A lone tyrosine, on a strand near the end of the chain, marks this site on bacterial DNA polymerase subunit beta. The binder is an antibody Fv. Its structures are computed rather than measured, as is every judgment that an edit strengthens, weakens or maintains binding.

Target sequence: MEQIQEFCQRWQVTEFALFGSVLRDDFRTDSDIDILITFSPTAKRGLTETLQMRDELQAIFNRPVDLIVKAAIERSENWLRRKNILESAQVIYAA

Starting design: VH: EVQLVQSGAEVKKPGASVKVSCKASGYTFTIYSYHWVRQAPGQGLEWIGGILPILGSIKYRQKFQGRVTMTADTSTSTVYMELSSLRSEDTAVYYCARGKVVFNPYGEINLISVWGQGTLVTVSS VL: DVQVTQSPSSLSASVGDRVTITCRSSQSALYGNGKNYLSWYLHKPGKAPQLLIYEASNRASGVPDRFSGSGSGTDFTLTISSLQPEDFATYYCMQNDDGYLTFGQGTKVEIK

In silico complex, binder last:
Amino acid sequence: MEQIQEFCQRWQVTEFALFGSVLRDDFRTDSDIDILITFSPTAKRGLTETLQMRDELQAIFNRPVDLIVKAAIERSENWLRRKNILESAQVIYAA
Amino acid sequence: EVQLVQSGAEVKKPGASVKVSCKASGYTFTIYSYHWVRQAPGQGLEWIGGILPILGSIKYRQKFQGRVTMTADTSTSTVYMELSSLRSEDTAVYYCARGKVVFNPYGEINLISVWGQGTLVTVSS
Amino acid sequence: DVQVTQSPSSLSASVGDRVTITCRSSQSALYGNGKNYLSWYLHKPGKAPQLLIYEASNRASGVPDRFSGSGSGTDFTLTISSLQPEDFATYYCMQNDDGYLTFGQGTKVEIK
């Protein structure tokens, strides 16, 4: 079982995508991995869970991670950022 | 646009090793999987293995386990395949290929749509 | 290991002919999400392989309508409805199995 599959199943993540500099040629060794996730409607979420998820993902990718929930971006008033993230994100896990 | 450019042809003796390179350009390197596929004279395509640099994961066909090593160098956007203990049966054109990767609850899926030009490796005594 | 067998190993055909190639696997390509992770490739001597069909029936970008794929589970078919001069090549099916990729032995389509 790949680490991404195990993580997504345990945290009830239904979609896991990468976006930001990891998709571009300006990605550096010190760049964060920007991650966009979608939860199952029944997933338990809170600050403690979010921090633990980030810590686990940082171990998986061996670099800093910026973890963003897709629903939060969909509600963003910054339409250009919303468009850029949602249209460019590359899905690497889908339930 | 998107290209995979491989190193040039090689001639080797039995028992030697060969290392073939594959340089990616025109896109972000780390989020795709990279695969090596060979074709011996008169034979079909044979998958050797694959590497996913963003996760550092590697899979080899059992037949090549112990003789093949695949690596990736993110700073140069280059993947490598080294095959050791060469035999005459290893004479083939070796292709690198890029796959789009998606995981689901049932497994890892790689869609290969971009291929390098191929590298002829000849093993002769 | 998954084993993938194509039929026939070779065939002779004329321009305009309908060509059918089958692919049979020892392991189902149908996943729980209802998708079949079976692809078809075209390969000409001296050139890199080219993706034709993915997920059993979807044409890759730029692939002409005369190419179609069908099937599910362990049995799949590639059909070329009206063979063109550029279609004389070797065709391969390829099965995804949790990151391991298995090609069929190939089907050579030759000029009659």

Numbering is sequential along each chain; H: and L: mark the antibody's heavy and light chains, and target residues have no prefix. In CDR-H3, H:Phe103 rests against that tyrosine, Tyr93, and against Glu2, Ile4 and Gln5, while its backbone hydrogen-bonds to those of Ile92 and Ala94. CDR-H2 covers Ile4 and Phe61, and CDR-H1 lies over Val22 and Leu23. Each mutant is made from the best design so far, the working design.

Where H:Tyr32 to Ser and H:Phe103 to Leu are made, predicted affinity falls sharply. H:Tyr32 only grazes Gln90, whereas H:Phe103 is deeply engaged. Leucine keeps the hydrophobicity but lacks the flat ring, which may matter here, although the mutant cannot be placed reliably and either edit could be responsible.

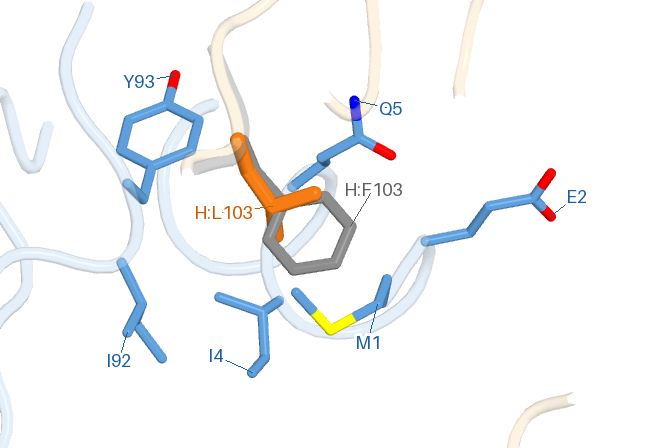
H:Phe103 to Leu beside Ile4, Gln5 and Tyr93, with the old side chain gray, the new one orange and target residues blue. Each close-up shows one of several predicted models, with close polar atoms joined by dashes; the text follows the consensus of the predictions, so the two can differ.

Against the working design, H:Phe103 to Ile with H:Pro105 to Lys is predicted to lose heavily on binding. Both original residues contact Tyr93, and the proline also meets Ala95. No dependable complex emerges, perhaps because a branched side chain and a flexible, charged one cannot reproduce the fit of two rings.

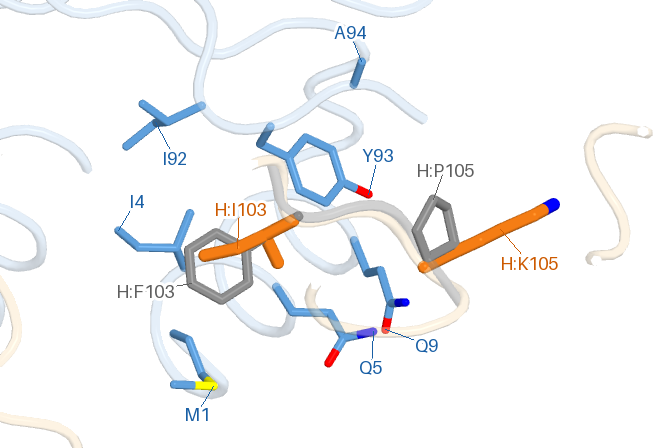
H:Phe103 to Ile and H:Pro105 to Lys, near Ile4, Gln9 and Tyr93.

Of the working design and the mutant carrying H:Phe103 to Val and H:Asn104 to Phe, the better predicted binder is by far the working design. H:Asn104 hydrogen-bonds to Gln5 through its backbone. The new contacts are uncertain, but a ring supplied one position along apparently does not replace the one removed.

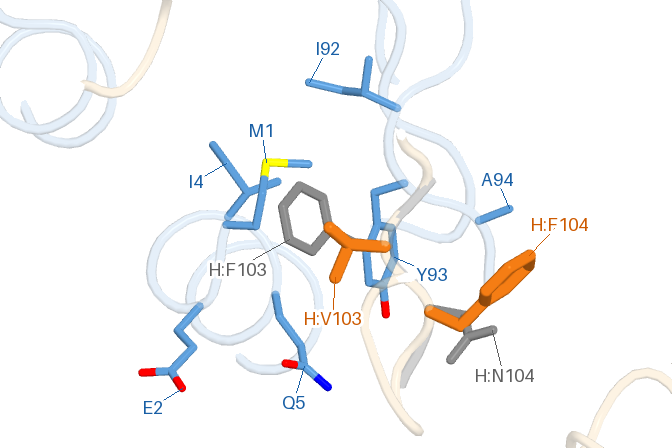
H:Phe103 to Val and H:Asn104 to Phe, near Glu2, Gln5 and Tyr93.

In this model, H:Thr28 to Ile with H:Tyr32 to Thr appears to leave the antibody much worse at binding. H:Thr28 touches Val22 and Leu23 and hydrogen-bonds to the backbone of Leu23 and Arg24; the mutant has no settled position. Isoleucine lacks the hydroxyl, but H:Tyr32 might also support the loop from within, so the cause remains open.

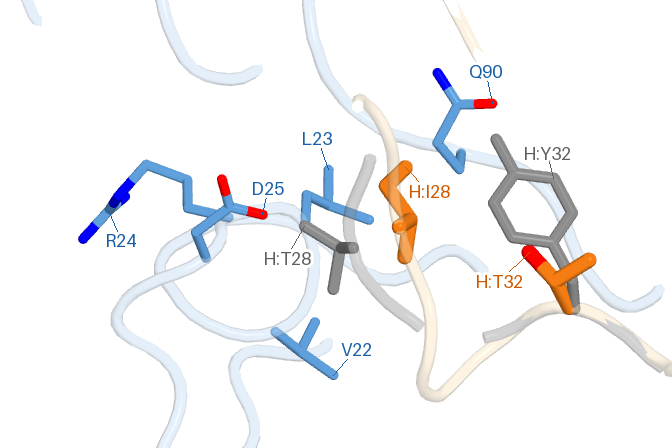
H:Thr28 to Ile and H:Tyr32 to Thr, near Leu23, Arg24 and Gln90.

For H:Ile31 to Pro with H:Ser57 to Phe, the computed binding verdict is strongly unfavorable. H:Ile31 lies against Leu23 and Gln90, while H:Ser57 scarcely reaches Glu2. Proline could distort CDR-H1, or phenylalanine could crowd CDR-H2, and without a trustworthy complex the two cannot be distinguished.

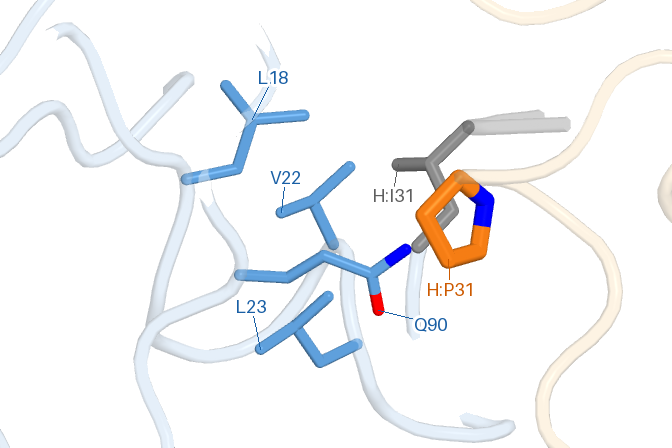
H:Ile31 to Pro, with Leu18, Val22, Leu23 and Gln90.

H:Ile31 to Met with H:Phe103 to Ile leaves the antibody a far weaker predicted binder. The original residues cover separate patches, around Leu23 and Tyr93, and neither replacement can be located with confidence. Both edits retain nonpolar character, suggesting that shape also matters in at least one patch.

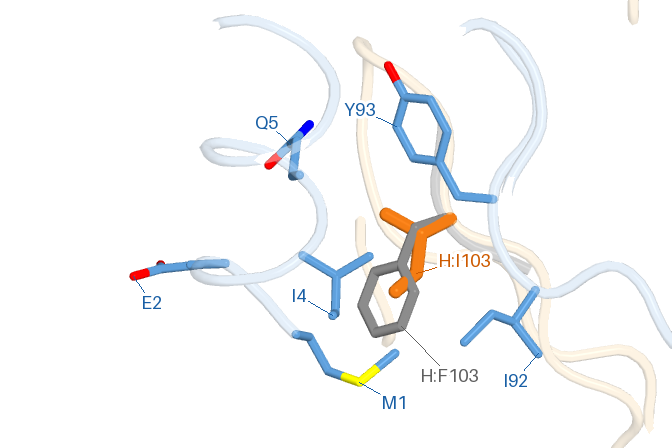
H:Phe103 to Ile, with Glu2, Ile4, Gln5 and Tyr93.

Where H:Phe103 to Ile and H:Pro105 to Ala are made, modelled affinity drops steeply. The contacts around Tyr93 give way to an unresolved interface. Alanine fares like lysine beside the same isoleucine, so charge is not needed to explain the earlier loss. Suspicion falls on the missing phenyl ring, though it has not been removed alone.

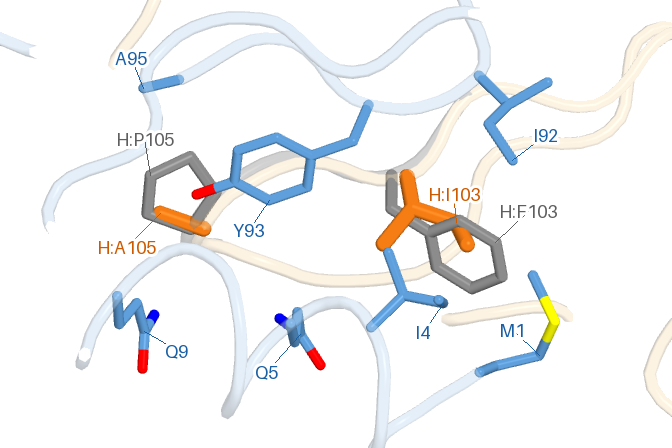
H:Phe103 to Ile and H:Pro105 to Ala, near Ile4, Tyr93 and Ala95.

Against the working design, H:Thr28 to Tyr with L:Asp98 to His is expected to tie on binding. H:Tyr28 leans on Leu23 and Gln90 and makes a backbone hydrogen bond with Leu23, but the bond to Arg24 is gone. Elsewhere, H:Thr30 and H:Ile54 gain contacts with Val22, and H:Pro105 hydrogen-bonds to Gln5 as H:Phe103 loses touch with it. The light-chain edit merely trades a faint contact with Gln5 for one with Glu2. Gains and losses may cancel, and the starting design is retained.

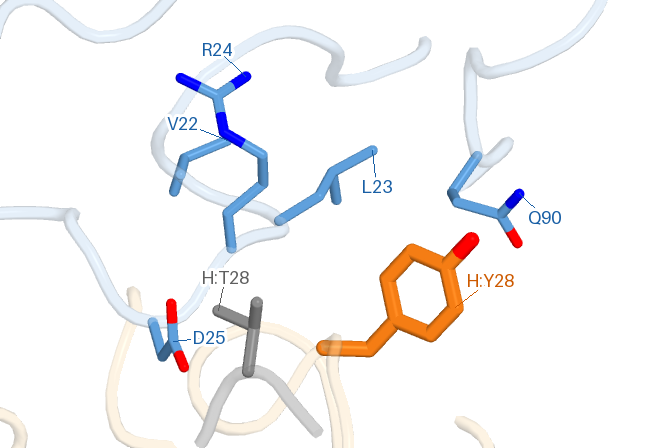
H:Thr28 to Tyr, with Val22, Leu23, Arg24 and Gln90.

Of the working design and the H:Val102 to Leu mutant, the better predicted binder is the mutant. Valine only brushes Val91, Ile92 and Ala94, whereas leucine settles against Val91, Ile92 and Tyr93. Its extra carbon plausibly closes a gap over this hydrophobic strand, and H:Ile54 also gains contact with Phe27. The edit enters the working design.

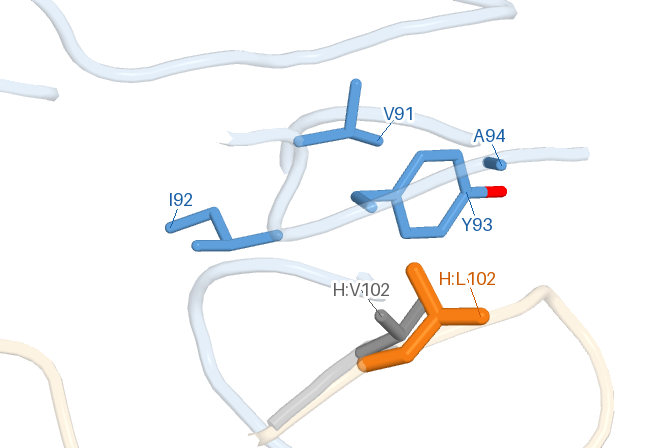
H:Val102 to Leu, with Val91, Ile92, Tyr93 and Ala94.

In this model, H:Ile31 to Val with L:Ala29 to Val appears to leave binding no better or worse. H:Val31 reaches Val22, Leu23 and Gln90 just as isoleucine does, so the lost carbon seems dispensable. Neither residue at light-chain position 29 makes lasting contact with the target. The mutant is set aside.

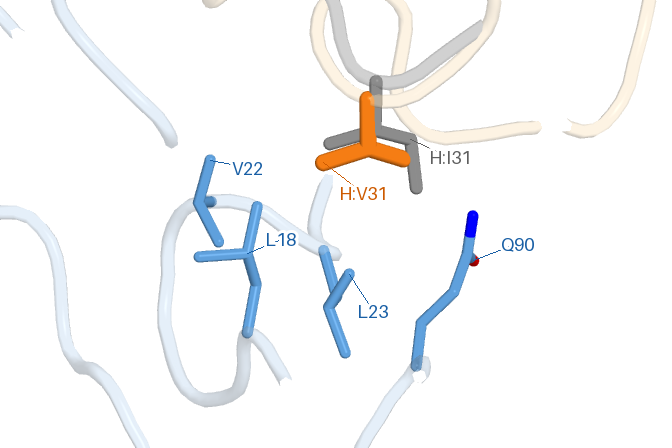
H:Ile31 to Val, with Leu18, Val22, Leu23 and Gln90.

For H:Thr28 to Gly with H:Ile31 to Val, the computed binding verdict is favorable. Glycine gives up the Arg24 bond and holds Leu23 backbone to backbone. H:Val31 exchanges Gln90 for Leu18 while keeping Val22 and Leu23, and H:Tyr27 now meets Arg24 and Asp25, although H:Leu102 loses Val91. Since the previous mutant carries the same valine without benefit, glycine may let the loop seat it in more hydrophobic surroundings. Both edits are carried forward.

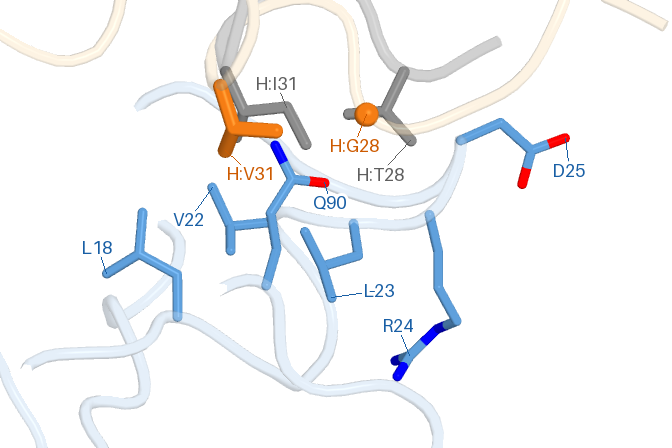
H:Thr28 to Gly and H:Ile31 to Val, near Leu18, Val22, Leu23 and Arg24.

H:Phe103 to Arg with H:Gly107 to Ser leaves the antibody a much weaker predicted binder. No reliable arrangement replaces the ring's contacts with Ile4 and Tyr93. Arginine might pair with Glu2, but its charge probably suits these largely nonpolar neighbors poorly. H:Gly107 hardly meets Gln5, yet serine there could also restrict the loop.

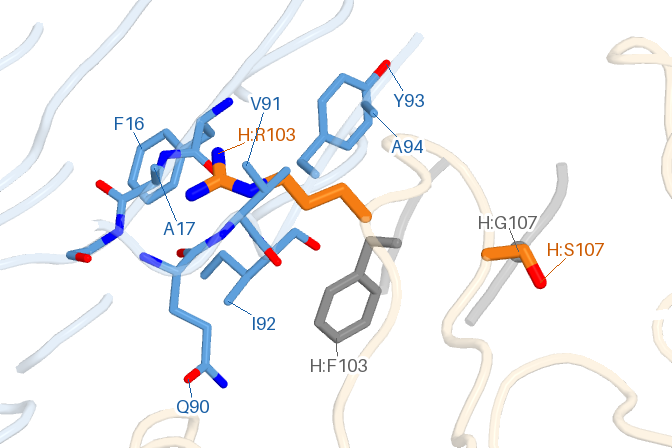
H:Phe103 to Arg and H:Gly107 to Ser, with the mutant overlaid on the earlier design's pose, near Leu18, Val91, Ile92 and Tyr93.

Where H:Gly28 to His and H:Ile54 to Pro are made, predicted affinity plunges. H:Gly28 bonds to Leu23, and H:Ile54 by now sits among Val22, Phe27, Ile33 and Phe61; the mutant's placement is doubtful. Because an earlier mutant tolerates bulky tyrosine at position 28, the likelier cause is proline, which could both bend CDR-H2 and underfill this hydrophobic patch.

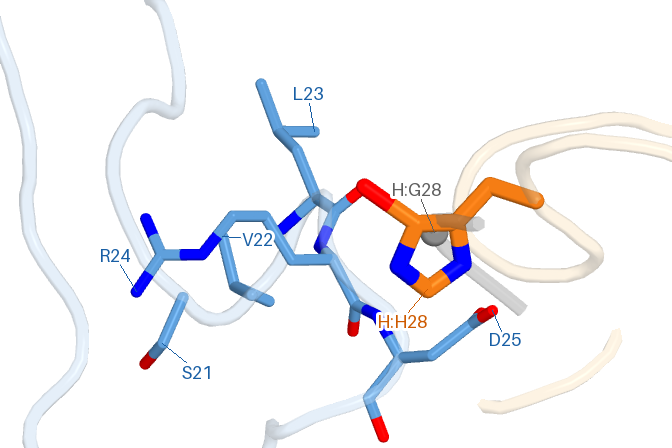
H:Gly28 to His, with Val22, Leu23, Arg24 and Asp25.

Against the working design, H:Tyr27 to Lys with H:Asn104 to Thr is predicted to win on binding. The tyrosine rests on Arg24 and Asp25, whereas lysine only skims them and Leu23, and H:Thr104 keeps the backbone bond to Gln5. These contacts do not explain the gain, though attraction between lysine and Asp25 is conceivable. Both edits are kept, with neither credited alone.

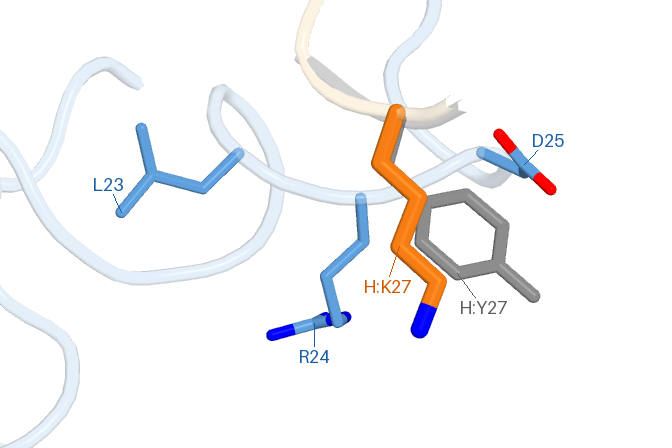
H:Tyr27 to Lys, with Leu23, Arg24 and Asp25.

Of the working design and the mutant carrying H:Thr30 to Ala and H:Val31 to Thr, neither is the better predicted binder. Alanine largely surrenders the contact with Phe27, which H:Thr74 picks up. H:Thr31, similar in shape to valine, keeps Leu18, Val22 and Leu23 and adds hydrogen bonding to Gln90. That may only repay the cost of burying a hydroxyl or trimming position 30, and the edits are not adopted.

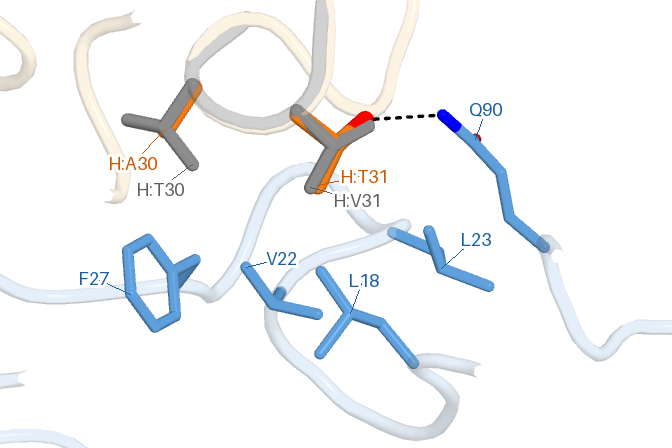
H:Thr30 to Ala and H:Val31 to Thr, near Leu18, Leu23, Phe27 and Gln90.

The best design overall therefore combines H:Tyr27 to Lys, H:Thr28 to Gly, H:Ile31 to Val, H:Val102 to Leu and H:Asn104 to Thr. It is predicted to bind far better than the start, through a confidently modelled interface.

Final design: VH: EVQLVQSGAEVKKPGASVKVSCKASGKGFTVYSYHWVRQAPGQGLEWIGGILPILGSIKYRQKFQGRVTMTADTSTSTVYMELSSLRSEDTAVYYCARGKVLFTPYGEINLISVWGQGTLVTVSS VL: DVQVTQSPSSLSASVGDRVTITCRSSQSALYGNGKNYLSWYLHKPGKAPQLLIYEASNRASGVPDRFSGSGSGTDFTLTISSLQPEDFATYYCMQNDDGYLTFGQGTKVEIK

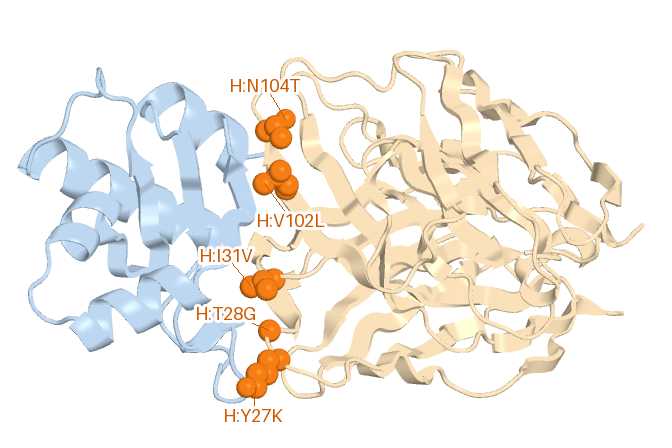
The whole final complex, with the target pale blue, the binder pale orange and side chains that differ from the start as orange spheres.

The predictions favor a mainly hydrophobic interface carried by the heavy chain. Along the Tyr93 strand, they favor leucine's reach at H:102, a phenyl ring at H:103 with its backbone paired to Ile92 and Ala94, and a retained proline at H:105, while H:Thr104 holds Gln5 through its backbone. Aliphatic side chains at H:54 and H:55 cover the patch around Phe61, H:Thr30 meets Phe27, and a small branched residue at H:31, accompanied by glycine at H:28, fits against Leu18, Val22 and Leu23. Extra hydrogen bonding to Gln90 brings no evident net gain, and the like-charge approach of H:Glu108 to Glu2 remains untested. On the evidence of paired edits, the changes to avoid are replacing H:Phe103 with an aliphatic or charged residue, shrinking H:Tyr32, and introducing proline at H:31 or H:54.